The target was the DNA-binding domain-containing protein of the bacterial methylated-DNA-[protein]-cysteine S-methyltransferase family, with the sequence: MPDSPYPLTGDAAARAVRNVVLLVPPGSVLSYGDVAELAGLSSARLAARIMSRGLAGDDVAWWRIVRADGSLPDHLQIAAREHYVNEGTPLKDTDAHLVQVAMSAARWDDPPDDFAVPAG

The starting design was a 67-residue minibinder: SKEEQERLIEILKKQFEKILPESSEDQKLEYIKQAAELMRRMGVPEETVQEVVQYMLTLMVSHLANQ

Modelled complex:
């Protein structure tokens, strides 16, 4: 099928986000902006909304998608801490958050070139 | 260690204070539950866990009264 000339919306956007999140390896993260670029979304804000509403699925590694500064919303940080400890995710040494990802070390810089998000 | 436990407790209290104005009541209660579970996993004595939970609940009640 031909590619859409417009950014993905609705269920197609949620599926695209899911496909990106499923590929992020343990110990690595992406920002919401990275996900939006890889998934063909119009904005990082849409990616964040999809993640926060569970639209990418309850079984995805939601803790691997963070803000650009490596933080998550405060109410998610306890659950995320367990995952980061288990996966060895590089973290900042800070008292400002329970956890904050060290993006310079943890950001997944090398996603597959052939990654494609199917149209919904 | 005791130092790690004290640091954890301080961070959890400060984080909950930031959650108060921005979270639903269900999110606040879930956070309290998760905080208690984490403190127990880290070896915090149950008496101290209950003190922190009561502190968070007291903040919730005070916040609701001021809305």
């Amino acid at each position: 099928m031909p590619d859409s000339p417009y950014p993905l919306t609705g269920d197609a956007a949620a599926r695209a986000v899911r496909n990106v999140v499923l590929l992020v390896p343990p110990g690595s993260v992406l920002s919401y902006g990275d996900v939006a670029e890889l998934a063909g979304l119009s904005s990082a804000r849409l990616a964040a909304r999809i993640m926060s509403r569970g639209l990418a699925g309850d079984d995805v590694a939601w803790w691997r998608i963070v803000r650009a500064d490596g933080s998550l919303p405060d109410h998610l940080q306890i659950a995320a801490r367990e995952h980061y400890v288990n996966e060895g995710t590089p973290l900042k040494d800070t008292d400002a958050h329970l956890v904050q990802v060290a993006m310079s070390a943890a950001r997944w810089d090398d996603p597959p070139d052939d990654f494609a998000v199917p149209a919904g | 260690s005791k130092e790690e436990q004290e640091r954890l407790i301080e961070i959890l209290k400060k984080q909950f204070e930031k959650i108060l104005p921005e979270s639903s009541e269900d999110q606040k209660l879930e956070y309290i539950k998760q905080a208690a579970e984490l403190m127990r996993r880290m070896g915090v004595p149950e008496e101290t866990v209950q003190e922190v939970v009561q502190y968070m609940l007291t903040l919730m009640v005070s916040h609701l009264a001021n809305q």

The site on the target comprised a helical stretch (D74, H75, Q77, I78, A79, R81 and E82) and a loop running from D93 to L98. In the starting design, binder helix 1 reached both parts through R7, I11, L12, Q15, K18 and I19, while helix 2 lay against the helical stretch through Q27, Y31, Q34, L38 and R41. All structures and binding effects described here were computed, and none was measured. Each trial was compared with the reference, meaning the best design up to that point.

## Trial 1: position 42

The substitution M42→E, in binder helix 2, was predicted to be beneficial. Methionine had only grazed target R81, whereas glutamate formed a salt bridge with it, and binder K18 gained another with target D74. Placing a negative charge beside the arginine probably accounted for the improvement. E42 was carried forward.

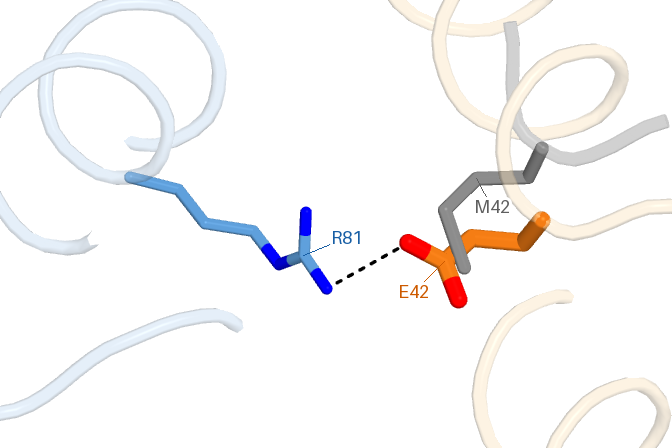
Binder M42→E beside target R81, with the old side chain in gray, the new one in orange and the target in blue. The close-ups each come from a single predicted structure, whose polar contacts are dashed; the text follows the consensus of the predictions, so the two can differ.

## Trial 2: position 31

Y31→F, also in helix 2, was predicted to be strongly deleterious. The tyrosine had rested against target H75 and I78, but the variant could not be placed on the target with confidence. Phenylalanine lacks only the hydroxyl, which suggests that this group mattered, although no hydrogen bond to the target was seen that would explain why. The reference kept Y31.

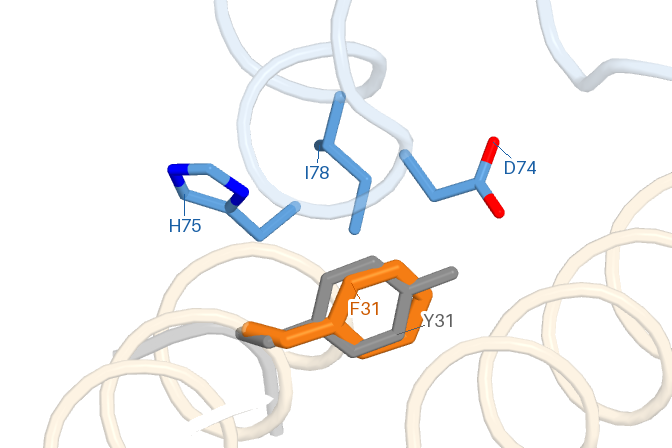
Binder Y31→F with target D74, H75 and I78.

## Trial 3: position 19

A strongly deleterious effect was predicted for I19→T in helix 1. Isoleucine had packed against target D74 and H75, and with threonine no reliable binding mode emerged. Both side chains are β-branched, but the smaller, more polar threonine probably covered this surface too poorly. I19 was retained.

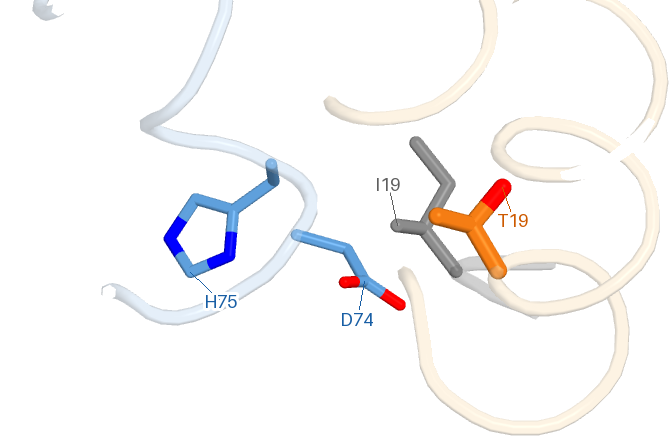
Binder I19→T next to target D74 and H75.

## Trial 4: position 23

In the loop between binder helices 1 and 2, S23→N was predicted to be beneficial. Serine had made no lasting contact with the target, while asparagine both hydrogen-bonded to target H75 and lay against it. The longer amide side chain apparently spanned a gap that serine could not. Binder K18 also gained packing against target D74. This variant, carrying N23 and E42, became the reference.

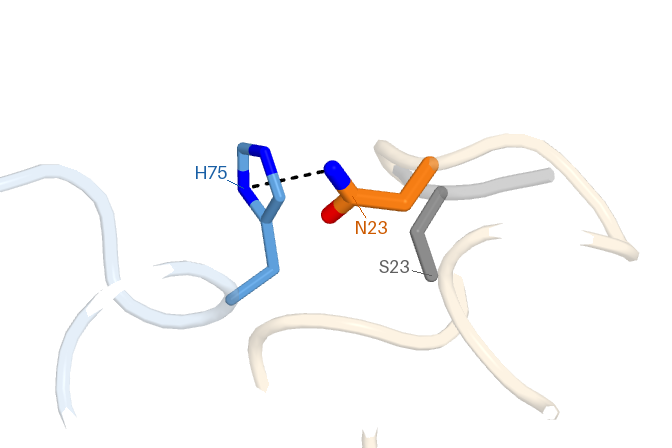
Binder S23→N beside target H75.

## Trial 5: position 18

The prediction for K18→Q, in helix 1, was deleterious. Lysine had lain along target D74 and formed a salt bridge with it, whereas glutamine made only marginal contact. A neutral amide cannot supply the same attraction to a carboxylate, which was the likely cost. The substitution was not kept.

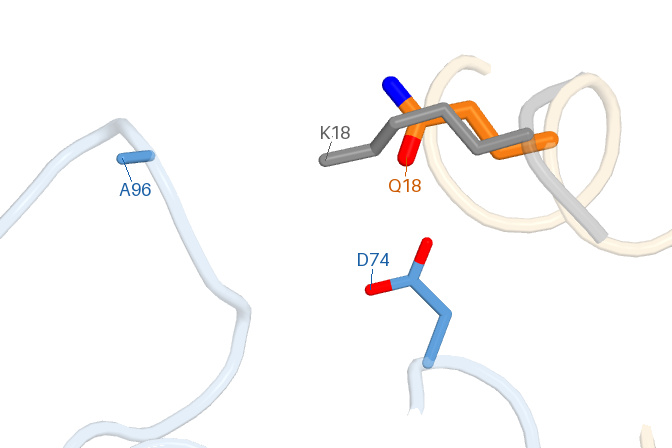
Binder K18→Q with target D74 and A96.

## Trial 6: position 34

Q34→K in helix 2 was predicted to be deleterious. Both side chains packed against target I78, so the contacts did not explain the difference. One possibility is that a charge was less well tolerated than a neutral amide beside this hydrophobic residue. Q34 stayed in place.

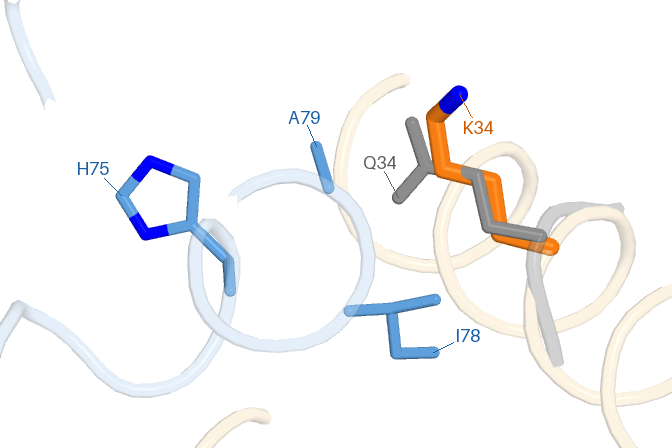
Binder Q34→K with target H75, I78 and A79.

## Trial 7: positions 15 and 27

Together, Q15→S in helix 1 and Q27→N in helix 2 were predicted to be strongly deleterious. Q15 had packed against target D74 and Q77 and hydrogen-bonded to the latter, but serine scarcely reached D74. Likewise, the packing of Q27 on target H75 dwindled to a glancing contact. Both replacements were polar but shorter, pointing to lost reach, though their shares could not be separated here. Neither was adopted.

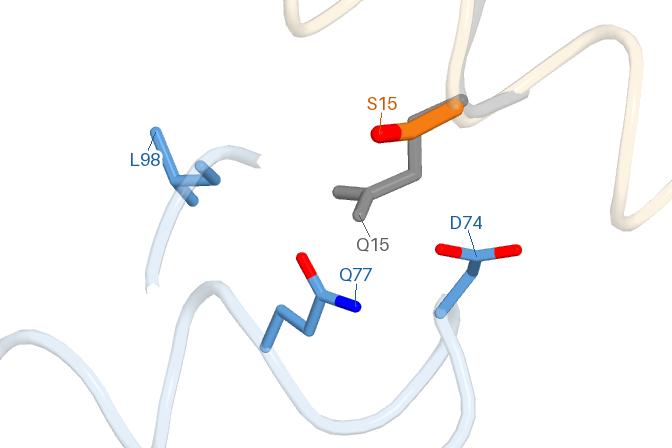
Binder Q15→S with target D74, Q77 and L98.

## Trial 8: positions 7 and 12

Combining R7→M and L12→T in helix 1 gave a strongly deleterious prediction. In the reference, R7 formed salt bridges with target D93 and D95, packed against D95 and hydrogen-bonded to the T94 backbone, while L12 sat against target I78 and L98. The variant yielded no dependable model of the complex and was set aside. The loss of charge, of hydrophobic packing, or of both could have been responsible.

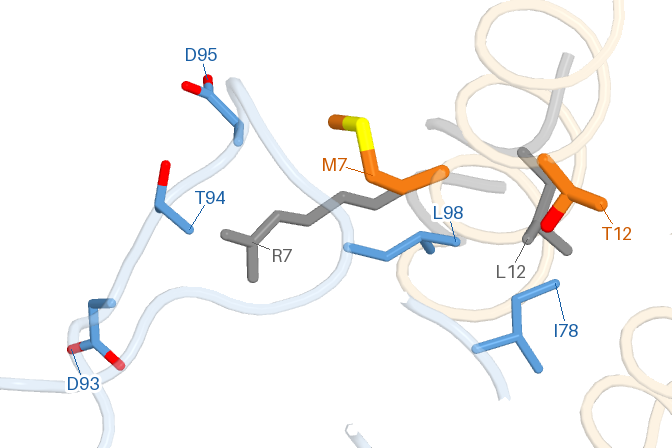
Binder R7→M and L12→T with target I78, D93, T94, D95 and L98.

## Trial 9: position 8

L8→E in helix 1 was predicted to be strongly deleterious. Leucine had only brushed target L98, and glutamate formed a new salt bridge with target R81. Elsewhere, however, binder Q15, K18 and N23 lost their packing against target Q77, D74 and H75, respectively. The new charge may have shifted the binder or disturbed the arrangement of its helices, costing more than the salt bridge returned. L8 was retained.

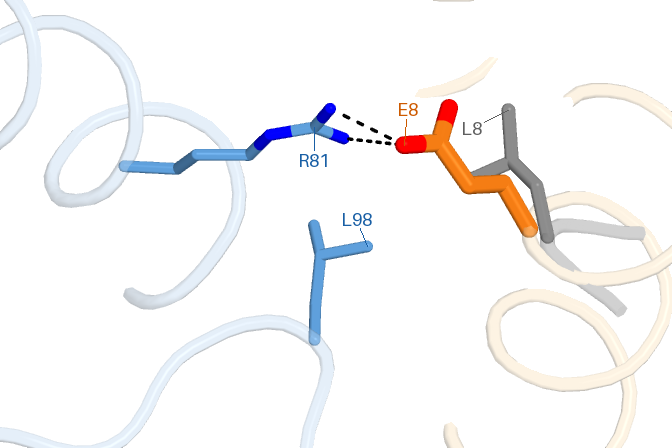
Binder L8→E with target R81 and L98.

## Trial 10: positions 7 and 18

The helix 1 pair R7→P and K18→I was predicted to be strongly deleterious. The original residues had formed salt bridges, R7 with target D93 and D95 and K18 with target D74, and the variant had no well-defined bound position. Both positive charges were removed, and proline may also have distorted the helix, so no single cause could be assigned. The reference was unchanged.

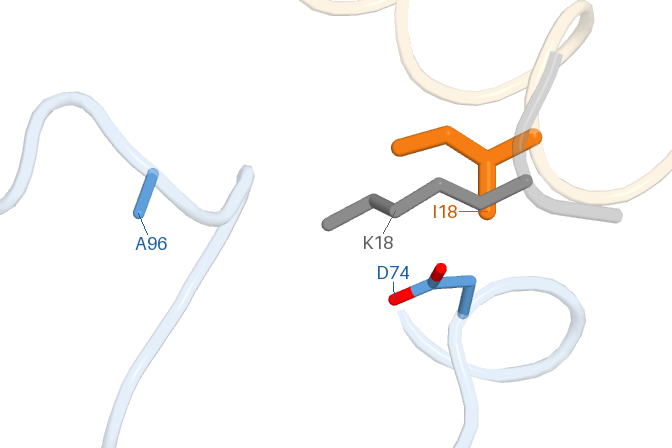
Binder K18→I with target D74 and A96.

## Trial 11: position 27

For Q27→S in helix 2, the predicted effect was deleterious. Glutamine had rested on target H75, which serine hardly reached, and binder K18 lost its packing against target D74. As with asparagine in trial 7, a shorter side chain seemed unable to maintain the contact with the histidine. Q27 was kept.

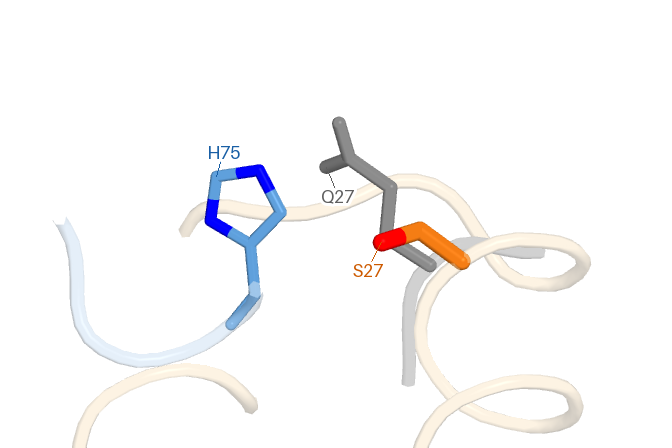
Binder Q27→S beside target H75.

## Trial 12: positions 7 and 34

R7→K in helix 1, made with Q34→N in helix 2, was predicted to be deleterious. Lysine preserved the salt bridge with target D95 but not the contacts with D93 and T94, while asparagine still packed against target I78. Packing was also lost between binder K18 and target D74, and between binder L38 and target L98. The reduced hold on the target loop was a plausible cause, but Q34→N may have contributed. Neither was carried forward.

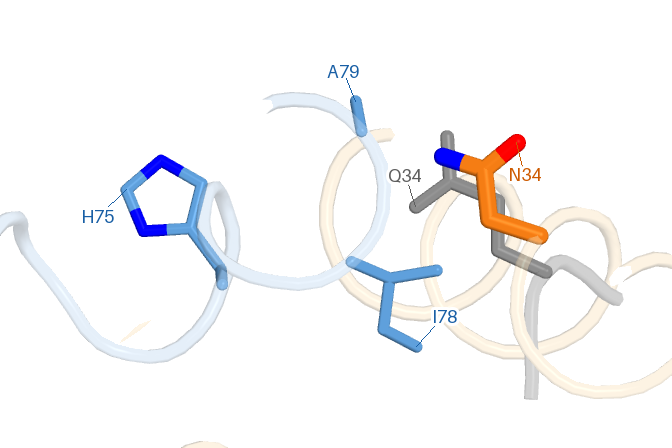
Binder Q34→N with target H75, I78 and A79.

## Trial 13: position 31

The helix 2 substitution Y31→M was predicted to be strongly deleterious. Without the tyrosine against target H75 and I78, the binder again could not be positioned reliably. Since neither a flexible hydrophobic chain nor the phenylalanine ring had sufficed, the position appeared to need the ring and hydroxyl together. Y31 remained.

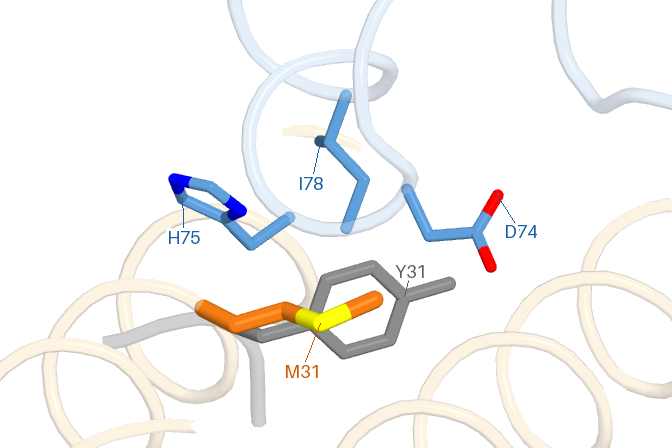
Binder Y31→M with target D74, H75 and I78.

## Trial 14: positions 7 and 23

Pairing R7→K with the loop substitution N23→G led to a deleterious prediction. Lysine once more kept only the salt bridge with target D95, and glycine gave up the hydrogen bond and packing with target H75. Binder K18 also ceased to pack against target D74. Either substitution could have contributed, and both were discarded.

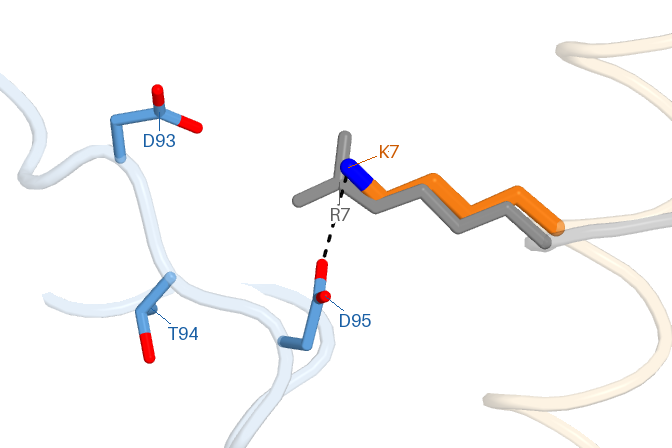
Binder R7→K with target D93, T94 and D95.

## Trial 15: position 7

On its own, R7→Q was predicted to be strongly deleterious. The network linking the arginine to target D93, T94 and D95 shrank to a faint contact with D95. This trial isolated position 7 and suggested that the acidic loop needed a positive partner. Lysine had supplied the charge in earlier variants, but the broad guanidinium group of arginine seemed better able to engage several acceptors at once. R7 was retained.

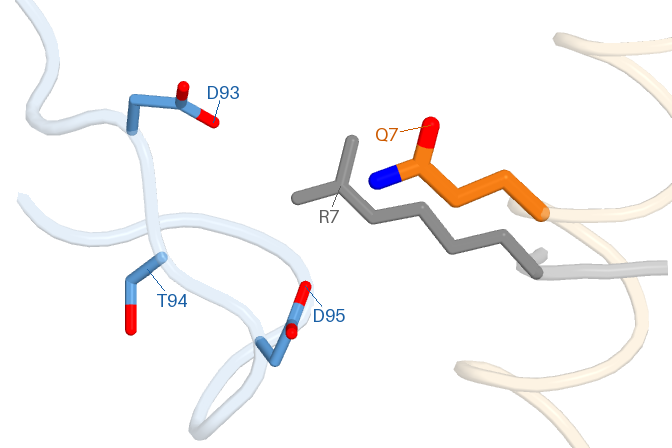
Binder R7→Q with target D93, T94 and D95.

## Trial 16: position 19

With I19→E in helix 1, the prediction was strongly deleterious. The packing of isoleucine against target D74 and H75 gave way to a complex too uncertain to interpret. Glutamate may have been repelled by D74, but neutral threonine had also fared badly, so lost hydrophobic bulk was the simpler shared explanation. The reference kept I19.

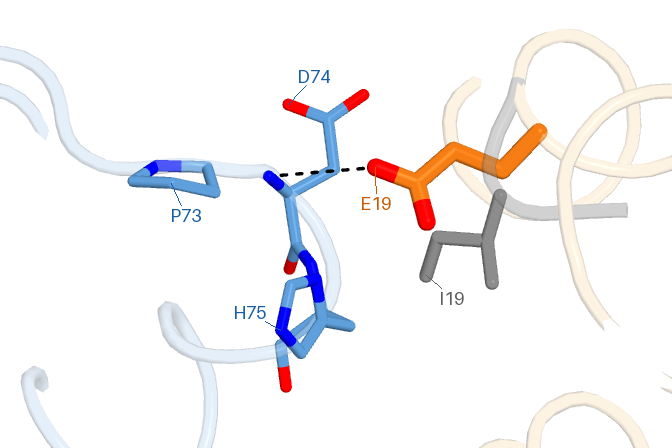
Binder I19→E with target P73, D74 and H75.

## Trial 17: positions 18 and 41

K18→R in helix 1 and R41→K in helix 2 were jointly predicted to be beneficial. R18 preserved the packing and salt bridge with target D74 and added a hydrogen bond to the backbone of target A96. K41, by contrast, only skimmed target E82, with which R41 had formed a salt bridge. Linking the target's helix and loop through R18 may have outweighed that loss, although neither substitution was tested alone. Both were carried forward.

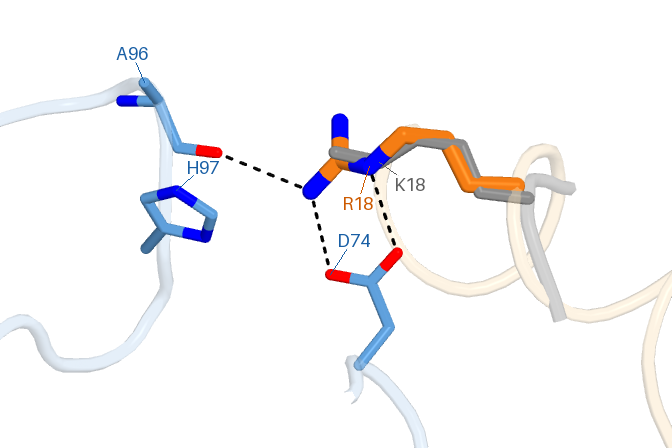
Binder K18→R with target D74, A96 and H97.

## The final design

The best design of the series carried K18→R, S23→N, R41→K and M42→E, which together were predicted to be strongly beneficial relative to the start. Its sequence was: SKEEQERLIEILKKQFERILPENSEDQKLEYIKQAAELMRKEGVPEETVQEVVQYMLTLMVSHLANQ

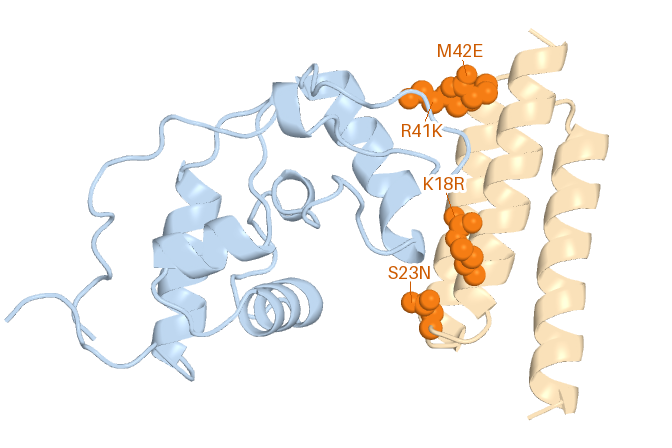
The final complex, with the target in pale blue, the binder in pale orange and the side chains that differ from the start as orange spheres.

The final interface was modelled with confidence, and the predictions favored a binder whose charges complemented the target's. This meant arginine at binder position 7 for target D93 and D95, a positive residue at 18 for target D74, and glutamate at 42 for target R81. Arginine at 18 also reached the target A96 backbone, while the best design did without the salt bridge from position 41 to target E82.

Around target H75, the favored binder residues were a hydrophobic isoleucine at 19, a hydrogen-bonding asparagine at 23, glutamine at 27 and tyrosine at 31. Binder I11, L12, Y31, Q34 and L38 covered the hydrophobic patch formed by target I78 and L98, and binder Q15 hydrogen-bonded to target D74 and Q77. Positions 11, 12, 15 and 38 were never varied alone, so their individual roles were inferred mainly from contacts.

The predictions disfavored removing the positive charge at binder position 7 or 18, shortening the interface glutamines, making position 19 polar, and replacing Y31 even with phenylalanine. They also argued against lysine at 34 and glutamate at 8, where a new salt bridge came at the expense of packing elsewhere.